# Reading an antibody interface on an Amphi-Trp domain protein

The target is an Amphi-Trp domain-containing protein from Pseudomonas, possibly a single domain of it.

Target sequence: MFDDDAEDTRSRAEQGKKNEQFRDLYMGVKMEIADDADNGSVKSTVRIGKGDLEFIDALTERLEGEGRSVKWDEDNRRLHIDSSEASEE

The binder is an antibody Fv, starting from: VH: EVQLVESGGGLVQPGGSLRLSCAASGFTLSSYEMHWVRQAPGKGLEWVGALDTGGDTDYNSNLKSRFTISRDTSKNTVYLQMNSLRAEDTAVYYCARDRLKSVIGELLYWGQGTLVTVSS VL: DIQMTQSPSSLSASVGDRVTITCRASESVISPLSWYQQKPGKAPKLLIYNMNRLQSGVPSRFSGSGSGTDFTLTISSLQPEDFATYYCKQRFSDTITFGQGTKVEIK

Backbone model:
């Protein structure tokens, strides 16, 4: 697809940066889940940086889509993830 | 390999300013929370502040008004701008990286430190 | 404000001794406590994260325990390379606090 103008270029670049930021956040959460699993826990607690707060809803949807139970503790910026539940088909 | 190299330390007079650099290699800087930690001669570790992946900062409350953390992702470098320097700011300044991408973890990777001396 | 108090401030021990260092938080811990080792002229090194998990490459003679406000680092049999200063670290809200340090010296 061709670029329409400079404003369109800036918009596409900004969205690309946000997509990359979300992927990094998701990967970080998945790494902590894996570390907890390697240490015998199906429950994980991760603290979310202020700059990633805009992604909490999308992150929650993604993790719940993987069959996990997710709770957001807004006051402490902690995401509680329970991977003990079987996912829905 | 993950490496952090601090630079920009040196002798500065009280009231002066100095900018420290932390050149990172082996990882994408914007994917990790980055920290500055200092240590006065013969003293313990003191956290200076952090820059998260989204660009938000947090600081030691005693330093917040005088110190600013920033980054240049094109140079894969984190900065510590120090203003209104005092004798008690004399320390080795370390740059450190979080263990985990984006989420807040522990300070796994450290640089060698750079010495700042604030003296007449 | 939140404080981390380590004890003892220093200790002398012989190779082979069991060494115990404690860290007390002034309030209950929100994030897990970690332990760092620092040798003279060197940067700190992460030993223990999440209260009791050994960082990769850390010898098994190191262990961490504790909960709430009281935490312990134990070295089961002190080795020559373990003479160093040890720090606990905690994150409270948006800030990080280190303990004052415990210097472990040769007797």
């Amino acid at each position: 697809m061709f670029d329409d103008d400079a404003e369109d270029t800036r918009s596409r670049a900004e969205q690309g940066k946000k997509n990359e930021q979300f992927r990094d956040l998701y990967m970080g959460v998945k790494m902590e889940i894996a570390d907890d699993a390697d240490n015998g826990s199906v429950k994980s607690t991760v603290r979310i940086g202020k700059g990633d707060l805009e992604f909490i809803d999308a992150l929650t949807e993604r993790l719940e889509g993987e069959g996990r139970s997710v709770k957001w503790d807004e006051d402490n910026r902690r995401l509680h993830i329970d991977s003990s539940e079987a996912s829905e088909e | 390999e993950v490496q952090l190299v601090e630079s920009g330390g040196g002798l500065v007079q009280p009231g002066g300013s100095l900018r420290l650099s932390c050149a990172a290699s082996g990882f994408t800087l914007s994917s990790y929370e980055m920290h500055w930690v200092r240590q006065a001669p013969g003293k313990g570790l003191e956290w200076v502040g952090a820059l998260d992946t989204g660009g938000d900062t947090d600081y030691n409350s005693n330093l917040k008004s005088r110190f600013t953390i920033s980054r240049d992702t094109s140079k894969n470098t984190v900065y510590l701008q120090m203003n209104s320097l005092r004798a008690e700011d004399t320390a080795v300044y370390y740059c450190a990286r979080d263990r985990l991408k984006s989420v807040i973890g522990e300070l796994l990777y450290w640089g060698q430190g750079t010495l700042v001396t604030v003296s007449s | 404000d939140i404080q981390m108090t380590q004890s003892p401030s220093s200790l002398s021990a012989s190779v082979g001794d069991r060494v115990t260092i404690t860290c007390r938080a002034s309030e209950s811990v929100i994030s897990p406590l970690s332990w760092y080792q620092q040798k003279p002229g060197k940067a700190p090194k992460l030993l223990i994260y999440n209260m009791n998990r050994l960082q990769s490459g850390v010898p098994s003679r190191f262990s961490g325990s504790g909960s709430g406000t009281d935490f312990t680092l134990t070295i089961s049999s002190l080795q020559p390379e373990d003479f160093a200063t040890y720090y606990c670290k905690q994150r409270f809200s948006d800030t990080i606090t280190f303990g004052q340090g415990t210097k472990v010296e040769i007797k």

The site includes a helix bearing Asp24, Met31, Glu32 and Asp35, a strand through Arg47 leading to Lys50, and another strand bearing Arg77 and Arg78. Target residues have no prefix, while H: and L: mark the binder's heavy and light chains, each numbered sequentially. All structures and binding effects here are computed, not measured.

## Step 1

What does H:K101P do in CDR-H3?

Prediction: A gain, and this becomes the running best. Lysine's salt bridge to Asp24 gives way to proline packing against Gly28 and Met31, and H:Leu100 also reaches Met31. This helix face seems to reward compact nonpolar contact.

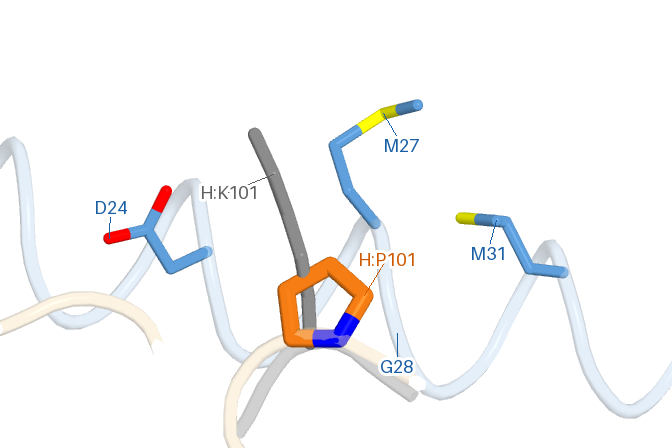
H:K101P near Asp24, Gly28 and Met31, with the old side chain gray, the new one orange and target residues blue. Here and below, any dashes link polar atoms that lie close in one sampled model; the text goes by what most predictions agree on, which may be fewer bonds.

## Step 2

How do H:D52S, H:D56E, L:I30E and L:S93W fare together?

Prediction: No clear change, so the running best stands. H:Ser52 loses aspartate's hydrogen bonds to the Lys50 and Gly51 backbone. L:Glu30 pairs with Arg78 but sits near the like-charged Asp73, and L:Trp93 rests against Asp75. Benefits and costs may cancel.

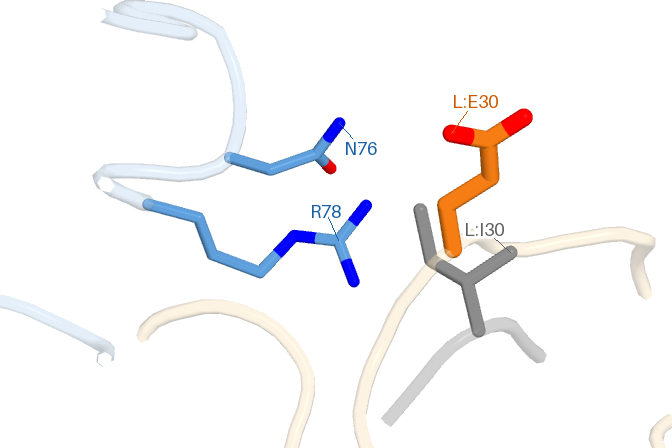
L:I30E beside Asn76 and Arg78.

## Step 3

What follows from removing a hydroxyl with H:S102A?

Prediction: It is expected to help, and is kept. Alanine gives up serine's hydrogen bond to the Leu25 backbone but still lies against Asp24 and Leu25. A helical backbone already has hydrogen-bond partners, so a plain methyl may fit better.

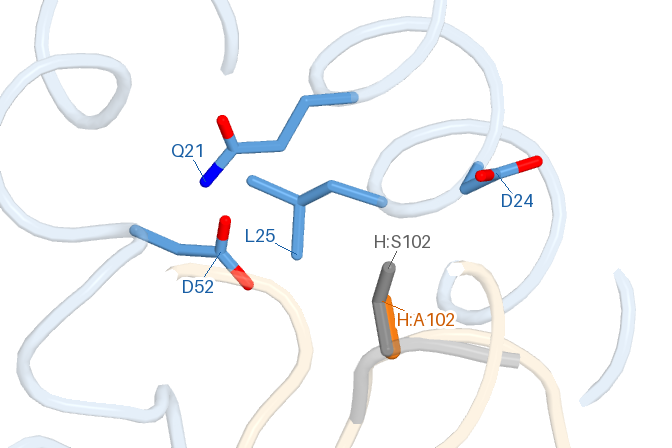
H:S102A beside Asp24 and Leu25.

## Step 4

What about L:R53H with L:D94V?

Prediction: A loss, and the pair is dropped. In CDR-L2, histidine replaces salt bridges to Asp35 and Asp36 with a hydrogen bond to Asp36. In CDR-L3, valine forfeits bridges to Lys50 and Arg77. Either sacrifice could contribute.

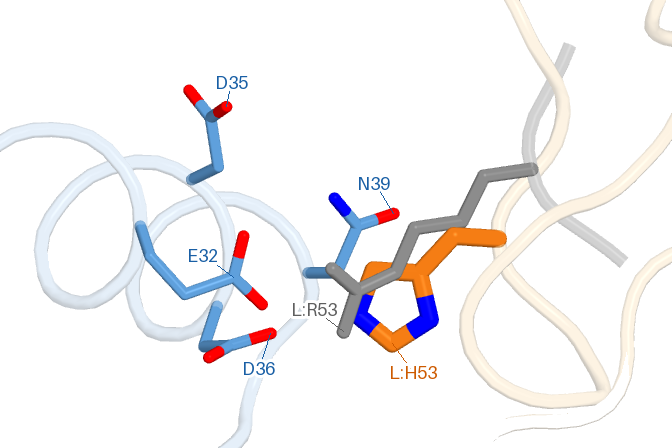
L:R53H near Asp35, Asp36 and Asn39.

## Step 5

And if L:D94V comes with L:R91S?

Prediction: A gain, so both enter the running best. L:Val94 packs against Asn76 and Arg77. L:Arg91 only grazed Arg47, whereas serine's backbone bonds to Arg78, and H:Glu33 now pairs with Arg47. Removing positive charge from this basic patch plausibly helps, though neither mutation is tested alone.

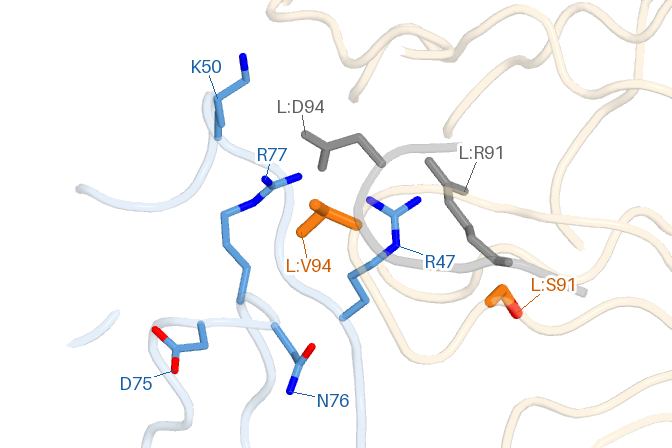
L:D94V and L:R91S near Arg47, Asn76 and Arg77.

## Step 6

Does the extra methylene of H:D56E matter in CDR-H2?

Prediction: Binding is essentially unchanged, and aspartate stays. Glutamate lies against Lys50 and Gly51 without aspartate's salt bridge to Lys50, suggesting that this bridge is dispensable.

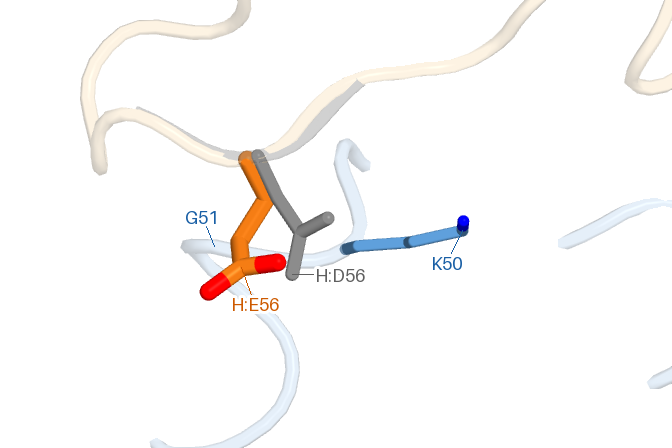
H:D56E beside Lys50 and Gly51.

## Step 7

What comes of combining H:E33P, H:I104L, H:E106Q and L:P32V?

Prediction: The set is expected to help, and all four carry forward. H:Ile104 touched Glu32 and Val46; leucine instead packs on Arg47 and Ile48 and makes a backbone-to-backbone hydrogen bond with Arg47. H:Pro33 surrenders the Arg47 salt bridge, H:Gln106 brushes Glu32, and L:Val32 maintains contact with Arg78. Better strand pairing is a possible reason, but the credit cannot be divided.

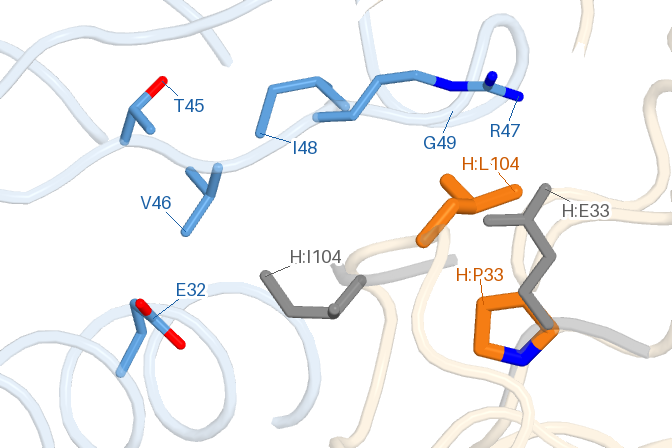
H:I104L and H:E33P near Val46, Arg47 and Ile48.

## Step 8

How does the interface respond to two tyrosines, H:D56Y and H:A102Y?

Prediction: With a loss, so neither is kept. H:Tyr56 cannot form the Lys50 salt bridge, and H:Tyr102 lies on Gly28, Met31 and Glu32, away from alanine's place at Asp24 and Leu25. Since the bridge seemed dispensable in step 6, bulk is a likelier cause.

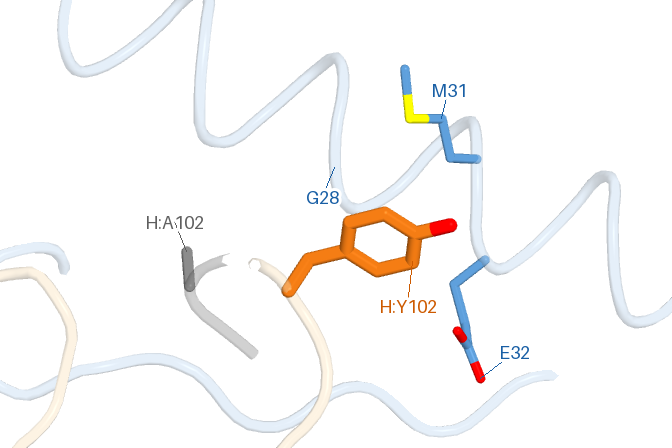
H:A102Y near Gly28, Met31 and Glu32, with the old binder laid onto the new pose.

## Step 9

What happens with H:R99L in CDR-H3?

Prediction: A large loss, and arginine stays. It bridges both Glu32 and Asp35, while leucine finds no lasting contact. This acidic stretch of helix appears to need a long, positive partner.

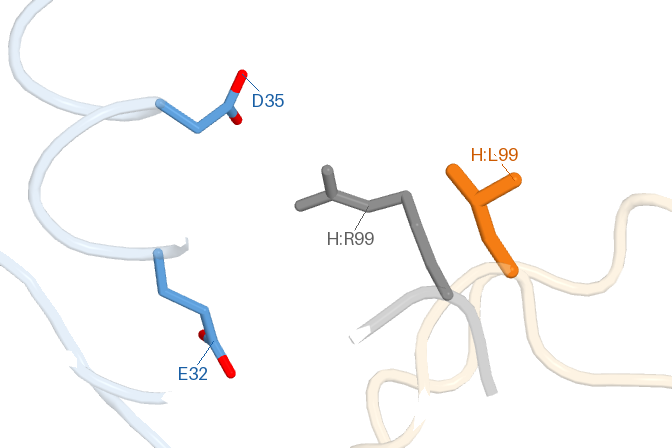
H:R99L near Glu32 and Asp35.

## Step 10

What does H:D52S do by itself?

Prediction: It is expected to hurt, and is set aside. Serine loses the packing on Gly49 and the bonds to the Lys50 and Gly51 backbone, and the binder shifts. Aspartate probably anchors this loop; in step 2, companion mutations or the different background may have masked its removal.

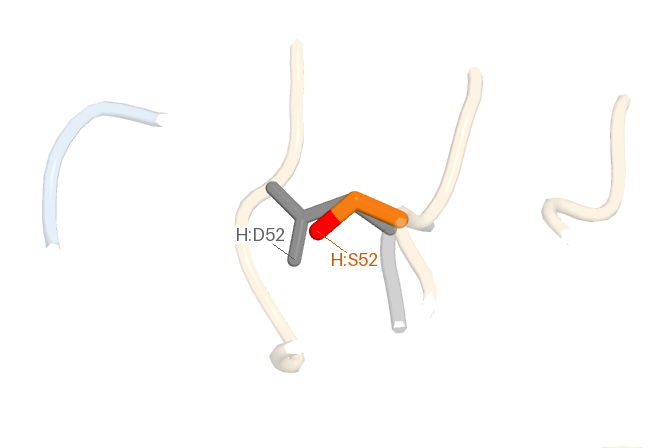
H:D52S, with the old binder laid onto the new pose and no target residue close enough to draw.

## Step 11

Where does H:L104P lead?

Prediction: To a loss, leaving the running best intact. Proline still touches Arg47, but the backbone hydrogen bond and the Ile48 contact disappear. Its lack of an amide hydrogen probably makes it a poor partner for a strand.

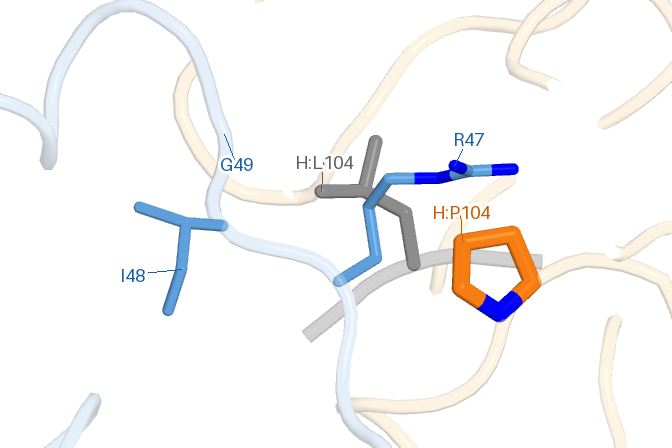
H:L104P beside Arg47 and Ile48.

## Step 12

What is the joint effect of H:S31K, H:D52W, L:Y49N and L:R53N?

Prediction: A large loss, and none is retained. H:Lys31 upgrades a hydrogen bond with Asp24 to a salt bridge, but H:Trp52 loses aspartate's backbone anchors. The asparagines abandon tyrosine's hold on Asp35 and arginine's bridges to Asp35 and Asp36. The binder shifts, and blame may be shared.

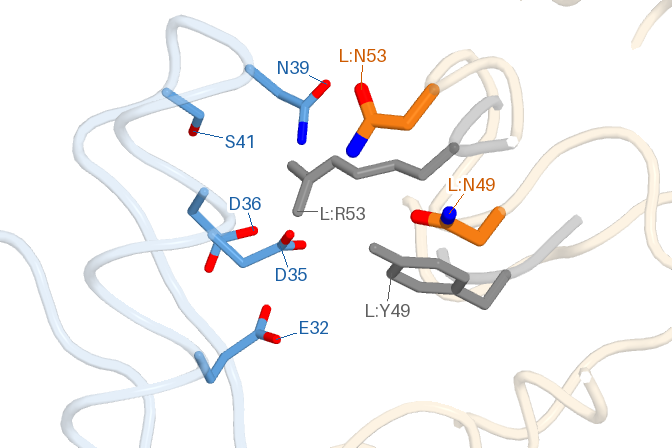
L:R53N and L:Y49N near Asp35, Asp36 and Asn39.

## Step 13

Does adding a hydroxyl with L:F92Y change anything in CDR-L3?

Prediction: Little difference, so phenylalanine remains. Both rings lie against Asn76 and Arg78, with the same backbone bond to Arg78. The hydroxyl finds no new partner.

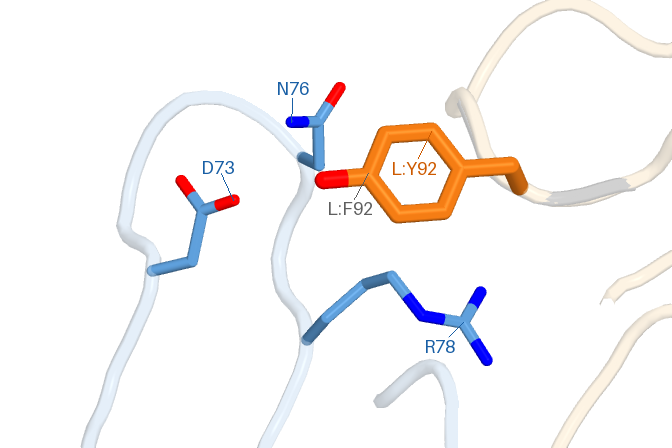
L:F92Y beside Asn76 and Arg78.

## Step 14

How about H:D56E, H:D58Q, L:Y49H and L:T95E together?

Prediction: The set is expected to hurt badly, and is discarded. H:Gln58 trades salt bridges with Lys50 and Arg77 for a hydrogen bond to Arg77. L:His49 scarcely reaches Asp35, L:Glu95 has no steady partner, and H:Arg99 loses Glu32. H:D56E was neutral alone, but here Lys50 loses both acidic partners, which may matter.

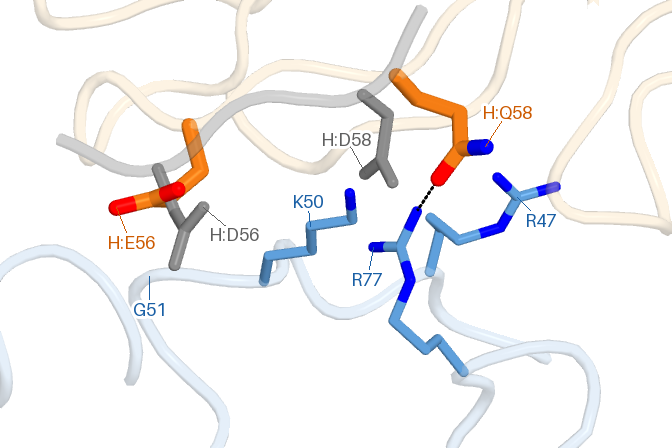
H:D56E and H:D58Q near Lys50, Gly51 and Arg77.

## Step 15

What does the shorter side chain of H:L104V bring?

Prediction: A loss, so leucine stays. Valine holds neither the packing on Arg47 and Ile48 nor the backbone bond. Nonpolar character alone seems insufficient without leucine's reach and shape.

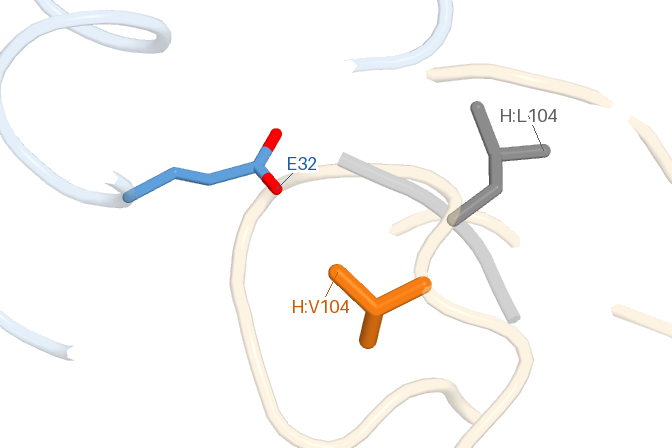
H:L104V near Glu32, with the old binder laid onto the new pose.

## Step 16

What does L:I96P do in CDR-L3?

Prediction: No appreciable change, and it is not adopted. Isoleucine has no steady target contact, and proline only skims Arg47. A backbone bond to Arg47 passes from L:Val94 to L:Ser91, apparently an even trade.

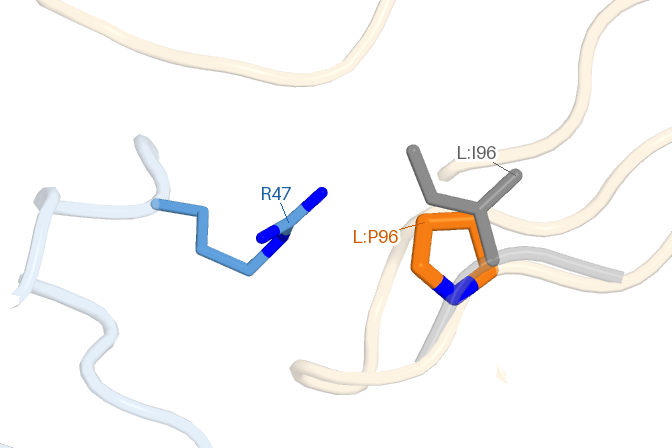
L:I96P near Arg47.

## Step 17

How does H:L100M fare against the helix?

Prediction: A large loss, and the running best stands. Leucine covers Met31 and Glu32, but methionine touches only Met31, and H:Ser31 and H:Asp52 lose hydrogen bonds elsewhere. Leucine's branched shape may help seat CDR-H3, though the contacts hardly explain so large an effect.

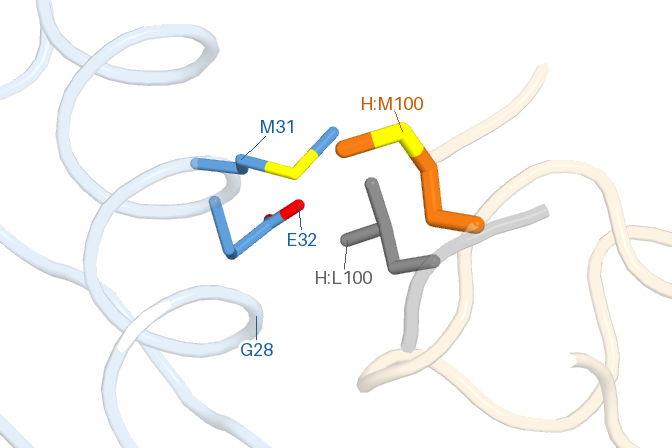
H:L100M near Gly28, Met31 and Glu32.

## What this target wants

The best design emerges from step 7, carrying H:E33P, H:K101P, H:S102A, H:I104L, H:E106Q, L:P32V, L:R91S and L:D94V. It is predicted to bind far better than the start, with a confidently modelled interface.

Final sequences: VH: EVQLVESGGGLVQPGGSLRLSCAASGFTLSSYPMHWVRQAPGKGLEWVGALDTGGDTDYNSNLKSRFTISRDTSKNTVYLQMNSLRAEDTAVYYCARDRLPAVLGQLLYWGQGTLVTVSS VL: DIQMTQSPSSLSASVGDRVTITCRASESVISVLSWYQQKPGKAPKLLIYNMNRLQSGVPSRFSGSGSGTDFTLTISSLQPEDFATYYCKQSFSVTITFGQGTKVEIK

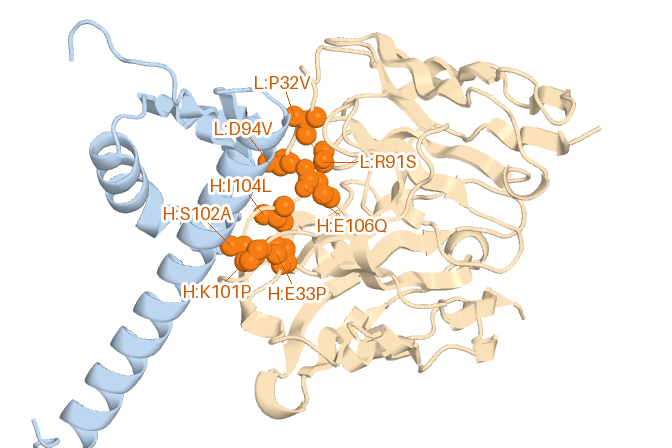
The final complex, with the target pale blue, the binder pale orange and side chains that differ from the start as orange spheres.

Along the helix, the predictions favor a positive H:Arg99 facing Glu32 and Asp35, followed by closely fitted nonpolar residues: branched H:Leu100, compact H:Pro101 and small H:Ala102. At the Arg47 strand, they favor H:Leu104, which offers both side-chain reach and a backbone hydrogen bond. Near Lys50 and Gly51, they favor the carboxylate of H:Asp52.

Evidence from combined mutations, which is less direct, supports keeping H:Asp58 at Lys50 and Arg77, and L:Tyr49 and L:Arg53 at Asp35 and Asp36. It also supports uncharged L:Ser91 and L:Val94 by the basic strands.

The predictions argue against removing H:Arg99 or H:Asp52, putting methionine at H:100, placing proline or valine at H:104 and, less certainly, adding bulk at H:102. Salt bridges need judging one by one: those from H:Arg99 appear central, while the one from H:Lys101 is profitably exchanged for packing in the model.